Reading the edits to an antibody Fv against a ketosteroid isomerase-like protein

The target is a ketosteroid isomerase-like protein from Actinomycetes: MPEAQIVFRAVDAQDLDTMTALFAADGRFIFGNQEPLVGIEAILGGNAAFFATVQGVAHRINRVFTVDATTIAETDVTYTRLDGKEVTLPTVSIWDVDAAGLITSYQVYADLGPVYAA

The starting Fv, with its heavy chain (HC) and light chain (LC) each numbered sequentially: VH: QVQLVQSGAEVKKPGSSVKVSCKASGGTFRKLIIHWVRQAPGQGLEWMGGIFVFIGKADYNQRFKGRVTITADESTSTAYMELSSLRSEDTAVYYCARKQGYGPDDDRAEYWGQGTLVTVSS VL: DIVMTQTPLSLSVTPGQPASISCRSSQSLLAFFFRNYLHWYLQKPGQSPQLLIYFASYRESGVPDRFSGSGSGTDFTLKISRVEAEDVGVYYCMQSAEVPYTFGQGTKLEIK

Co-folded model of the target and the binder:
Amino acid sequence: MPEAQIVFRAVDAQDLDTMTALFAADGRFIFGNQEPLVGIEAILGGNAAFFATVQGVAHRINRVFTVDATTIAETDVTYTRLDGKEVTLPTVSIWDVDAAGLITSYQVYADLGPVYAA
Amino acid sequence: QVQLVQSGAEVKKPGSSVKVSCKASGGTFRKLIIHWVRQAPGQGLEWMGGIFVFIGKADYNQRFKGRVTITADESTSTAYMELSSLRSEDTAVYYCARKQGYGPDDDRAEYWGQGTLVTVSS
Amino acid sequence: DIVMTQTPLSLSVTPGQPASISCRSSQSLLAFFFRNYLHWYLQKPGQSPQLLIYFASYRESGVPDRFSGSGSGTDFTLKISRVEAEDVGVYYCMQSAEVPYTFGQGTKLEIK
Repeated sequence: MPEAQIVFRAVDAQDLDTMTALFAADGRFIFGNQEPLVGIEAILGGNAAFFATVQGVAHRINRVFTVDATTIAETDVTYTRLDGKEVTLPTVSIWDVDAAGLITSYQVYADLGPVYAA
Repeated sequence: QVQLVQSGAEVKKPGSSVKVSCKASGGTFRKLIIHWVRQAPGQGLEWMGGIFVFIGKADYNQRFKGRVTITADESTSTAYMELSSLRSEDTAVYYCARKQGYGPDDDRAEYWGQGTLVTVSS
Repeated sequence: DIVMTQTPLSLSVTPGQPASISCRSSQSLLAFFFRNYLHWYLQKPGQSPQLLIYFASYRESGVPDRFSGSGSGTDFTLKISRVEAEDVGVYYCMQSAEVPYTFGQGTKLEIK
């Protein structure tokens, strides 16, 4: 079971090696309304594409709930936009793990409109 | 100081292959996306393909129908583009370009190599 | 493939006057994370291309603020508020929303 602190530290560092190690081979990653990214190759490519749209991201954990194989993490996420402005938004990340503790489904609930506004 | 240095000009016969190198210095090669773009004499720019070094997977313009192979060697910080079954219409200047594929890194600017003229003459 | 159409194909401008170049795509370039995957390049005579504008409206590092980009979806514009002699060359729009990435035909800018 990956702890939320470890997951978000990897995301904030844009540590694709650590992120890859967290997922099952056929894992799913869903960000907002985007089409699901399925499998390690798609997850890596999609996350790299996201990181290209911002200068940086920083998670601040508010609450974490664990129910069976599911983790629900409520965070405040600060995005540093490509123009250098910072935007902080509430985000919920939910992930399920398999028996080996690898993430099989990772879903991010967020409205990123303010990150990409004019 | 980011720099892309390409291999020198080549003259090739139809039906042969050419392999152009693109050595990147500065930054972290593993984080780079390397694109290949060509320009025939007096013509515009044509994207050939690109590789995200970390993933090791290349995307290709299917116009070349499998004639292009793009690779990257992390030990030498060098990307390669190989074009096979050369034709006279493949005469062009071939450019590599890089951008940072992901951060954290301060230099997100896009840099281009100097270009490599490949001449295909019968 | 997404077709990129530039107008005009040639432009002759008096120094100090504005210039505007249009780029139209055959399908929307609005894609992942609300970005328009449309970029503008300048190729000065005898040089490699250089990126000017990315994601439709963001200036690349070191590009003068007299260059600006705008537009969304299928219609995009590059503006130069006051053309200088160093702006001579060929301007290309390029899309990276979908493989294969494609360029417009180019717009040659000359000083008259």

Every structure and every shift in binding described here comes from computation, not experiment.

Q: HC R108, in CDR-H3, hydrogen-bonds to the backbone of target F51 and V54. What does HC R108Q do?

A: It is predicted to impair binding severely, and the starting design remains the incumbent, the best so far. The candidate cannot be placed reliably on the target, so its contacts are unknown. Glutamine is shorter and neutral, suggesting that reach or positive charge matters here.

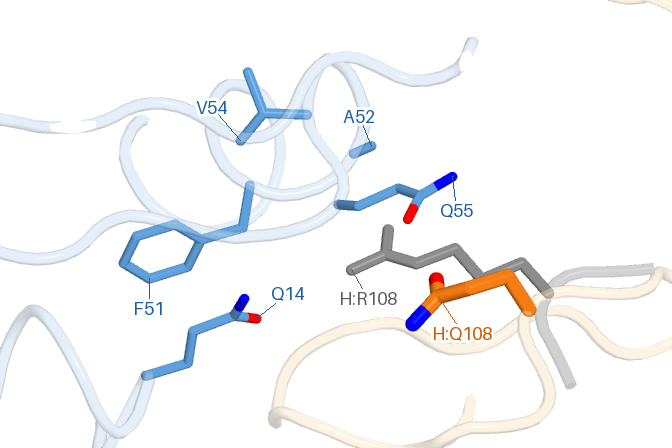
HC R108Q, with the old side chain in gray, the new one in orange, and target Q14, F51, A52, V54 and Q55 in blue. Only one of the repeated predictions is pictured each time, with dashes for its possible hydrogen bonds; the text goes by what most predictions agree on, which may be fewer bonds.

Q: LC F55, in CDR-L2, rests against target T53 and L82. How does LC F55N fare?

A: Predicted binding is greatly impaired, so the incumbent stays. No trustworthy arrangement of the complex emerges. A small polar amide is probably a poor substitute for a ring that covers leucine and threonine's methyl group.

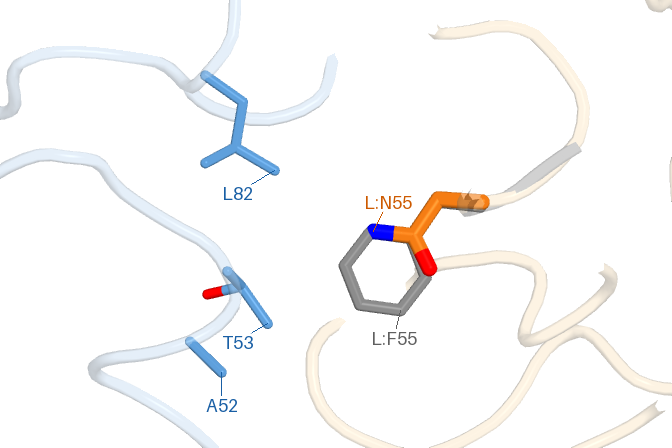
LC F55N, overlaid on the earlier design's pose, beside target A52, T53 and L82.

Q: LC Y37, in CDR-L1, only grazes target T53. What follows from LC Y37W?

A: The edit is predicted to improve binding, and this candidate becomes the incumbent. The tryptophan packs against target A49 and T53. Its larger ring system likely reaches a stretch of helix that tyrosine leaves mostly uncovered.

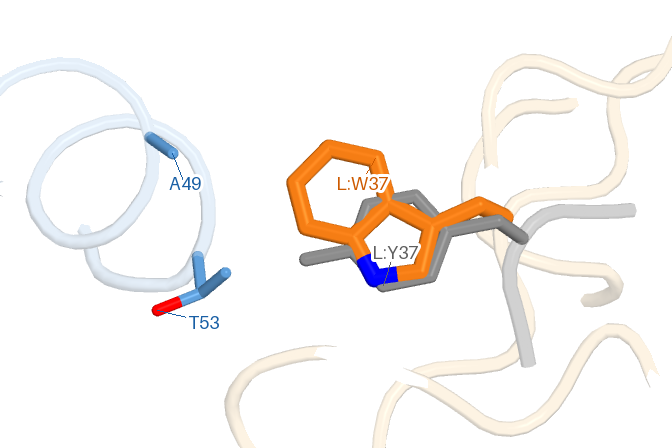
LC Y37W with target A49 and T53.

Q: HC F54, in CDR-H2, lies against target L16, D17 and L44. What is the effect of HC F54I?

A: Binding is predicted to improve, so the edit joins LC Y37W in the incumbent. Isoleucine touches the same residues, and the contacts alone do not explain the gain. A compact aliphatic side chain may simply fit better beside the target's leucines.

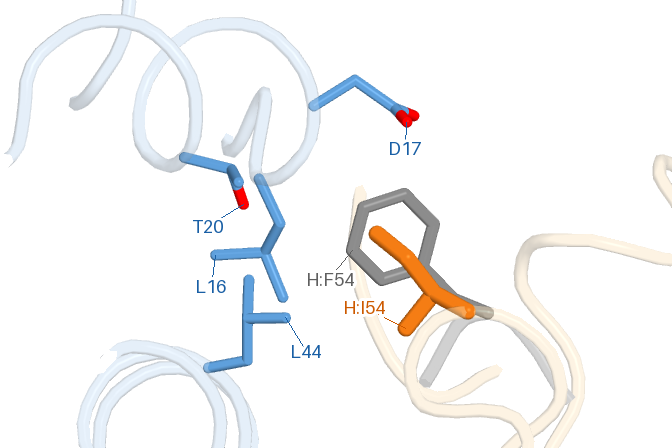
HC F54I among target L16, D17, T20 and L44.

Q: In the incumbent, HC Y102 of CDR-H3 contacts target L16 and hydrogen-bonds to target D17. How does HC Y102T compare?

A: This edit is predicted to impair binding and is dropped. Threonine still meets target L16 and hydrogen-bonds to the backbone of target Q14, but the bond to D17 is gone. The new bond apparently cannot make up for tyrosine's reach and broad surface.

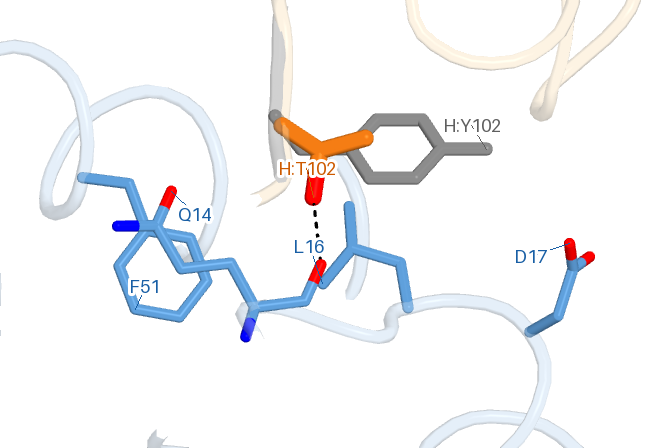
HC Y102T near target Q14, L16, D17 and F51.

Q: What if that tyrosine, still against target L16 and D17, undergoes HC Y102R?

A: Predicted binding is sharply impaired, and tyrosine stays. The arginine leans on target F51 while its backbone bonds to target Q14, and LC Y54 picks up target L82. However, HC P104 leaves target A13 and Q14, and HC R108 loses its bond to target F51. A flexible, charged replacement for the ring may unsettle the whole loop.

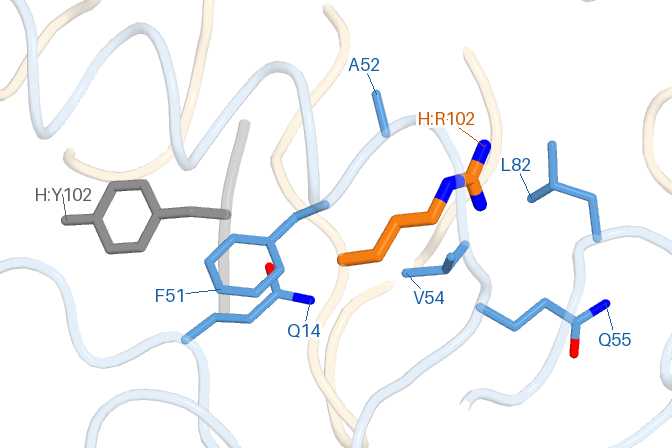
HC Y102R, with the earlier binder overlaid on the candidate's pose, near target Q14, F51, V54 and L82.

Q: HC G101, in CDR-H3, makes only glancing contact with target A48. What comes of HC G101L?

A: It is predicted to improve binding and is carried into the incumbent. Leucine settles on target A48 and A52, with a hydrogen bond between its backbone and that of A52. Next door, HC Y102 now packs against target Q14 and F51. The small helical alanines probably leave room for a nonpolar side chain, which may also steady the loop.

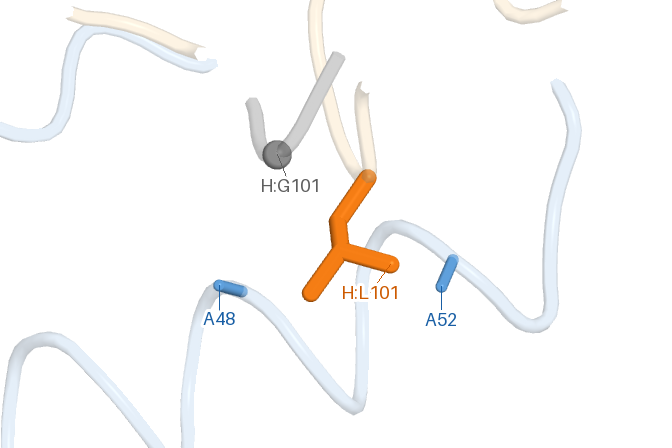
HC G101L beside target A48 and A52.

Q: HC R108 now hydrogen-bonds to the backbone of target F51, V54 and Q55. What happens with HC R108K?

A: Predicted binding is essentially unchanged, and the incumbent keeps arginine. Lysine merely brushes target Q14, V54 and Q55. Since the hydrogen bonds vanish at little cost, a long, positively charged side chain may matter more than those particular bonds.

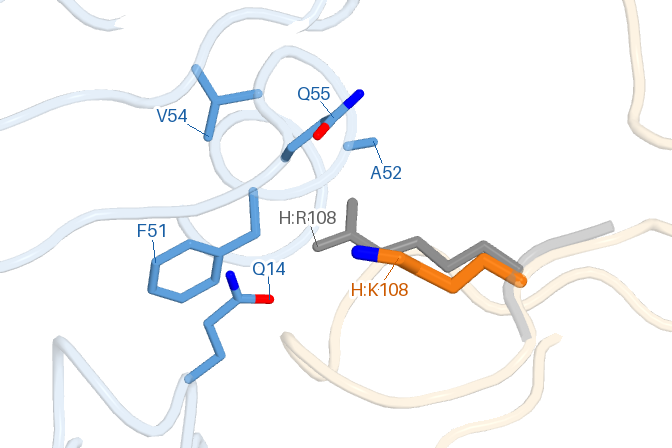
HC R108K with target Q14, F51, A52, V54 and Q55.

Q: HC P104, in CDR-H3, sits against target A13 and Q14. Where does HC P104D lead?

A: Binding is predicted to stay about the same, so proline is retained. Aspartate touches the same target residues despite its very different chemistry, which suggests that this contact does not depend on proline's ring.

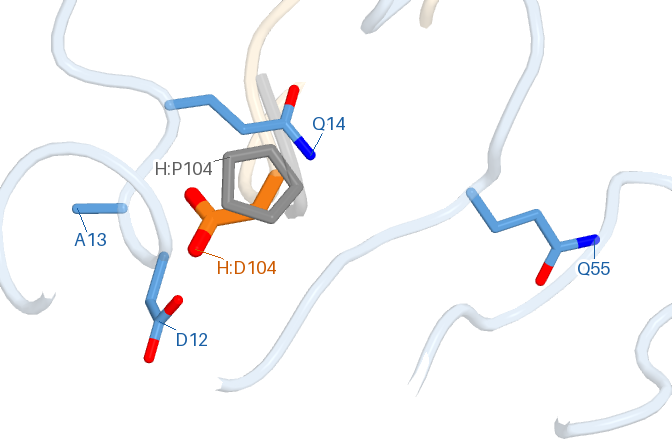
HC P104D near target D12, A13, Q14 and Q55.

Q: HC Y102 currently packs against target Q14, L16 and F51. How does HC Y102V turn out?

A: The edit is predicted to impair binding heavily and is set aside. Valine contacts target L16 and A48, while HC L101 loses its backbone bond to target A52 and HC P104 parts from target A13 and Q14. Hydrophobicity alone seems insufficient, perhaps because the tyrosine ring also positions its neighbors.

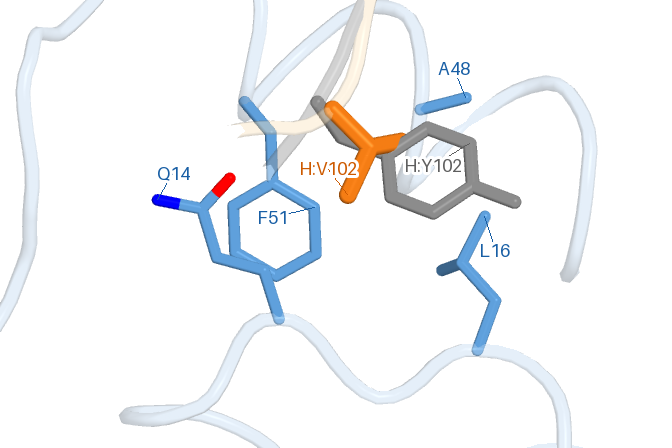
HC Y102V among target Q14, L16, A48 and F51.

Q: With HC R108 bonded to the backbone of target F51, V54 and Q55, what does HC R108W bring?

A: A large impairment of binding is predicted, and the incumbent stands. Tryptophan packs only against target Q14. HC K57 gains packing with target E41, and HC Y102 packs against and bonds to target D17. Lost are the packing of HC R30 on target D17 and of HC F52 on target A48, along with the backbone bond from HC L101 to target A52. The bulky, neutral ring probably shifts how the HC sits.

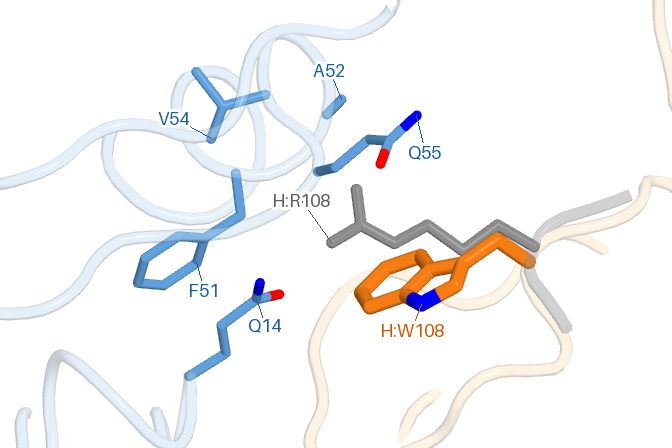
HC R108W beside target Q14, F51, A52, V54 and Q55.

Q: HC G103, in CDR-H3, hydrogen-bonds through its backbone to target Q14. What results from HC G103R?

A: Predicted binding is strongly impaired, so glycine remains. The backbone bond survives and LC F32 gains contact with target Q34, G46 and A49, but HC P104 loses target A13. The loop may need glycine's small size or backbone freedom, and added contacts elsewhere need not mean a better fit.

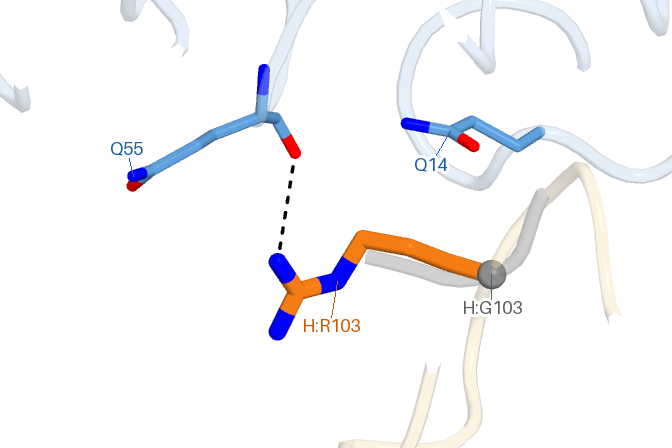
HC G103R with target Q14 and Q55.

Q: Starting from the same glycine and its bond to target Q14, how does HC G103Y do?

A: It too is predicted to impair binding greatly and is not kept. Tyrosine preserves the backbone bond and reaches target A52, but HC L101 no longer packs there, and HC P104 comes off target A13 and Q14. Such different side chains both faring badly suggests crowding or distortion of the loop.

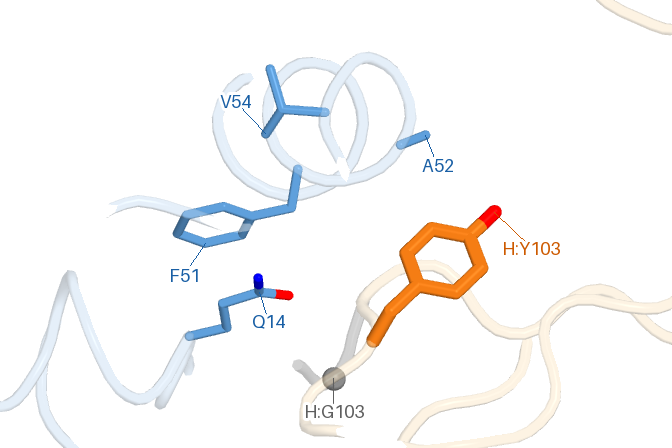
HC G103Y near target Q14, F51, A52 and V54.

Q: HC R108 still reaches the backbone of target F51, V54 and Q55. What about HC R108H?

A: The edit is predicted to impair binding, leaving the incumbent in place. Histidine makes no lasting contact with the target. It is short and mostly neutral, so it likely lacks the reach and charge that arginine and lysine share.

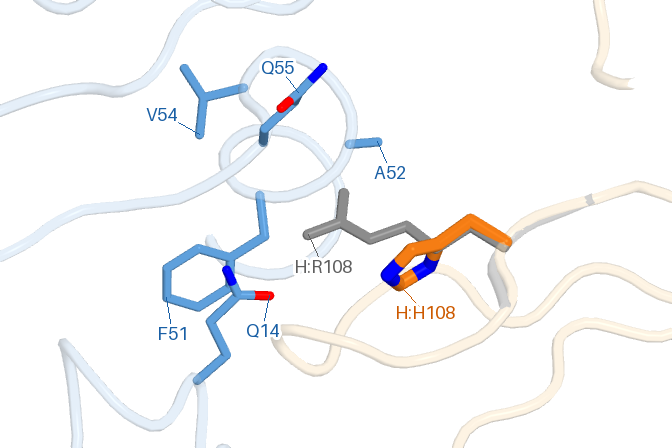
HC R108H alongside target Q14, F51, A52, V54 and Q55.

The best design overall carries HC F54I/G101L and LC Y37W, and is predicted to bind far better than the start: VH: QVQLVQSGAEVKKPGSSVKVSCKASGGTFRKLIIHWVRQAPGQGLEWMGGIFVIIGKADYNQRFKGRVTITADESTSTAYMELSSLRSEDTAVYYCARKQLYGPDDDRAEYWGQGTLVTVSS VL: DIVMTQTPLSLSVTPGQPASISCRSSQSLLAFFFRNWLHWYLQKPGQSPQLLIYFASYRESGVPDRFSGSGSGTDFTLKISRVEAEDVGVYYCMQSAEVPYTFGQGTKLEIK

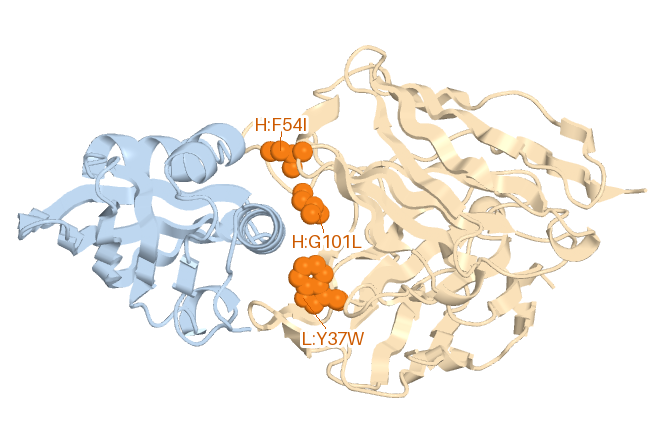
The whole final complex, with the target pale blue, the binder pale orange, and the side chains of HC F54I/G101L and LC Y37W as orange spheres.

The predictions favor nonpolar cover for the target helix around A48 to T53. HC F52 and L101 meet target A48, LC W37 meets target A49, and LC F55 spans target A52, T53 and L82. Alongside, LC F33 lies against target F31, F50 and Y116, and LC R35 bonds to the backbone of target T53. In CDR-H2, aliphatic HC I54 and I55 cover target L44, while HC K57 forms a salt bridge with target E41, as HC R30 of CDR-H1 does with target D17. For positions never edited, the evidence is modelled contact alone.

In CDR-H3, the predictions favor leucine at HC 101, tyrosine at HC 102, glycine at HC 103 and a long, positive side chain at HC 108, while HC 104 accepts proline or aspartate. They argue against trading the rings at HC 102 or LC 55 for small side chains, placing arginine at HC 102, adding bulk at HC 103, or removing the charge at HC 108.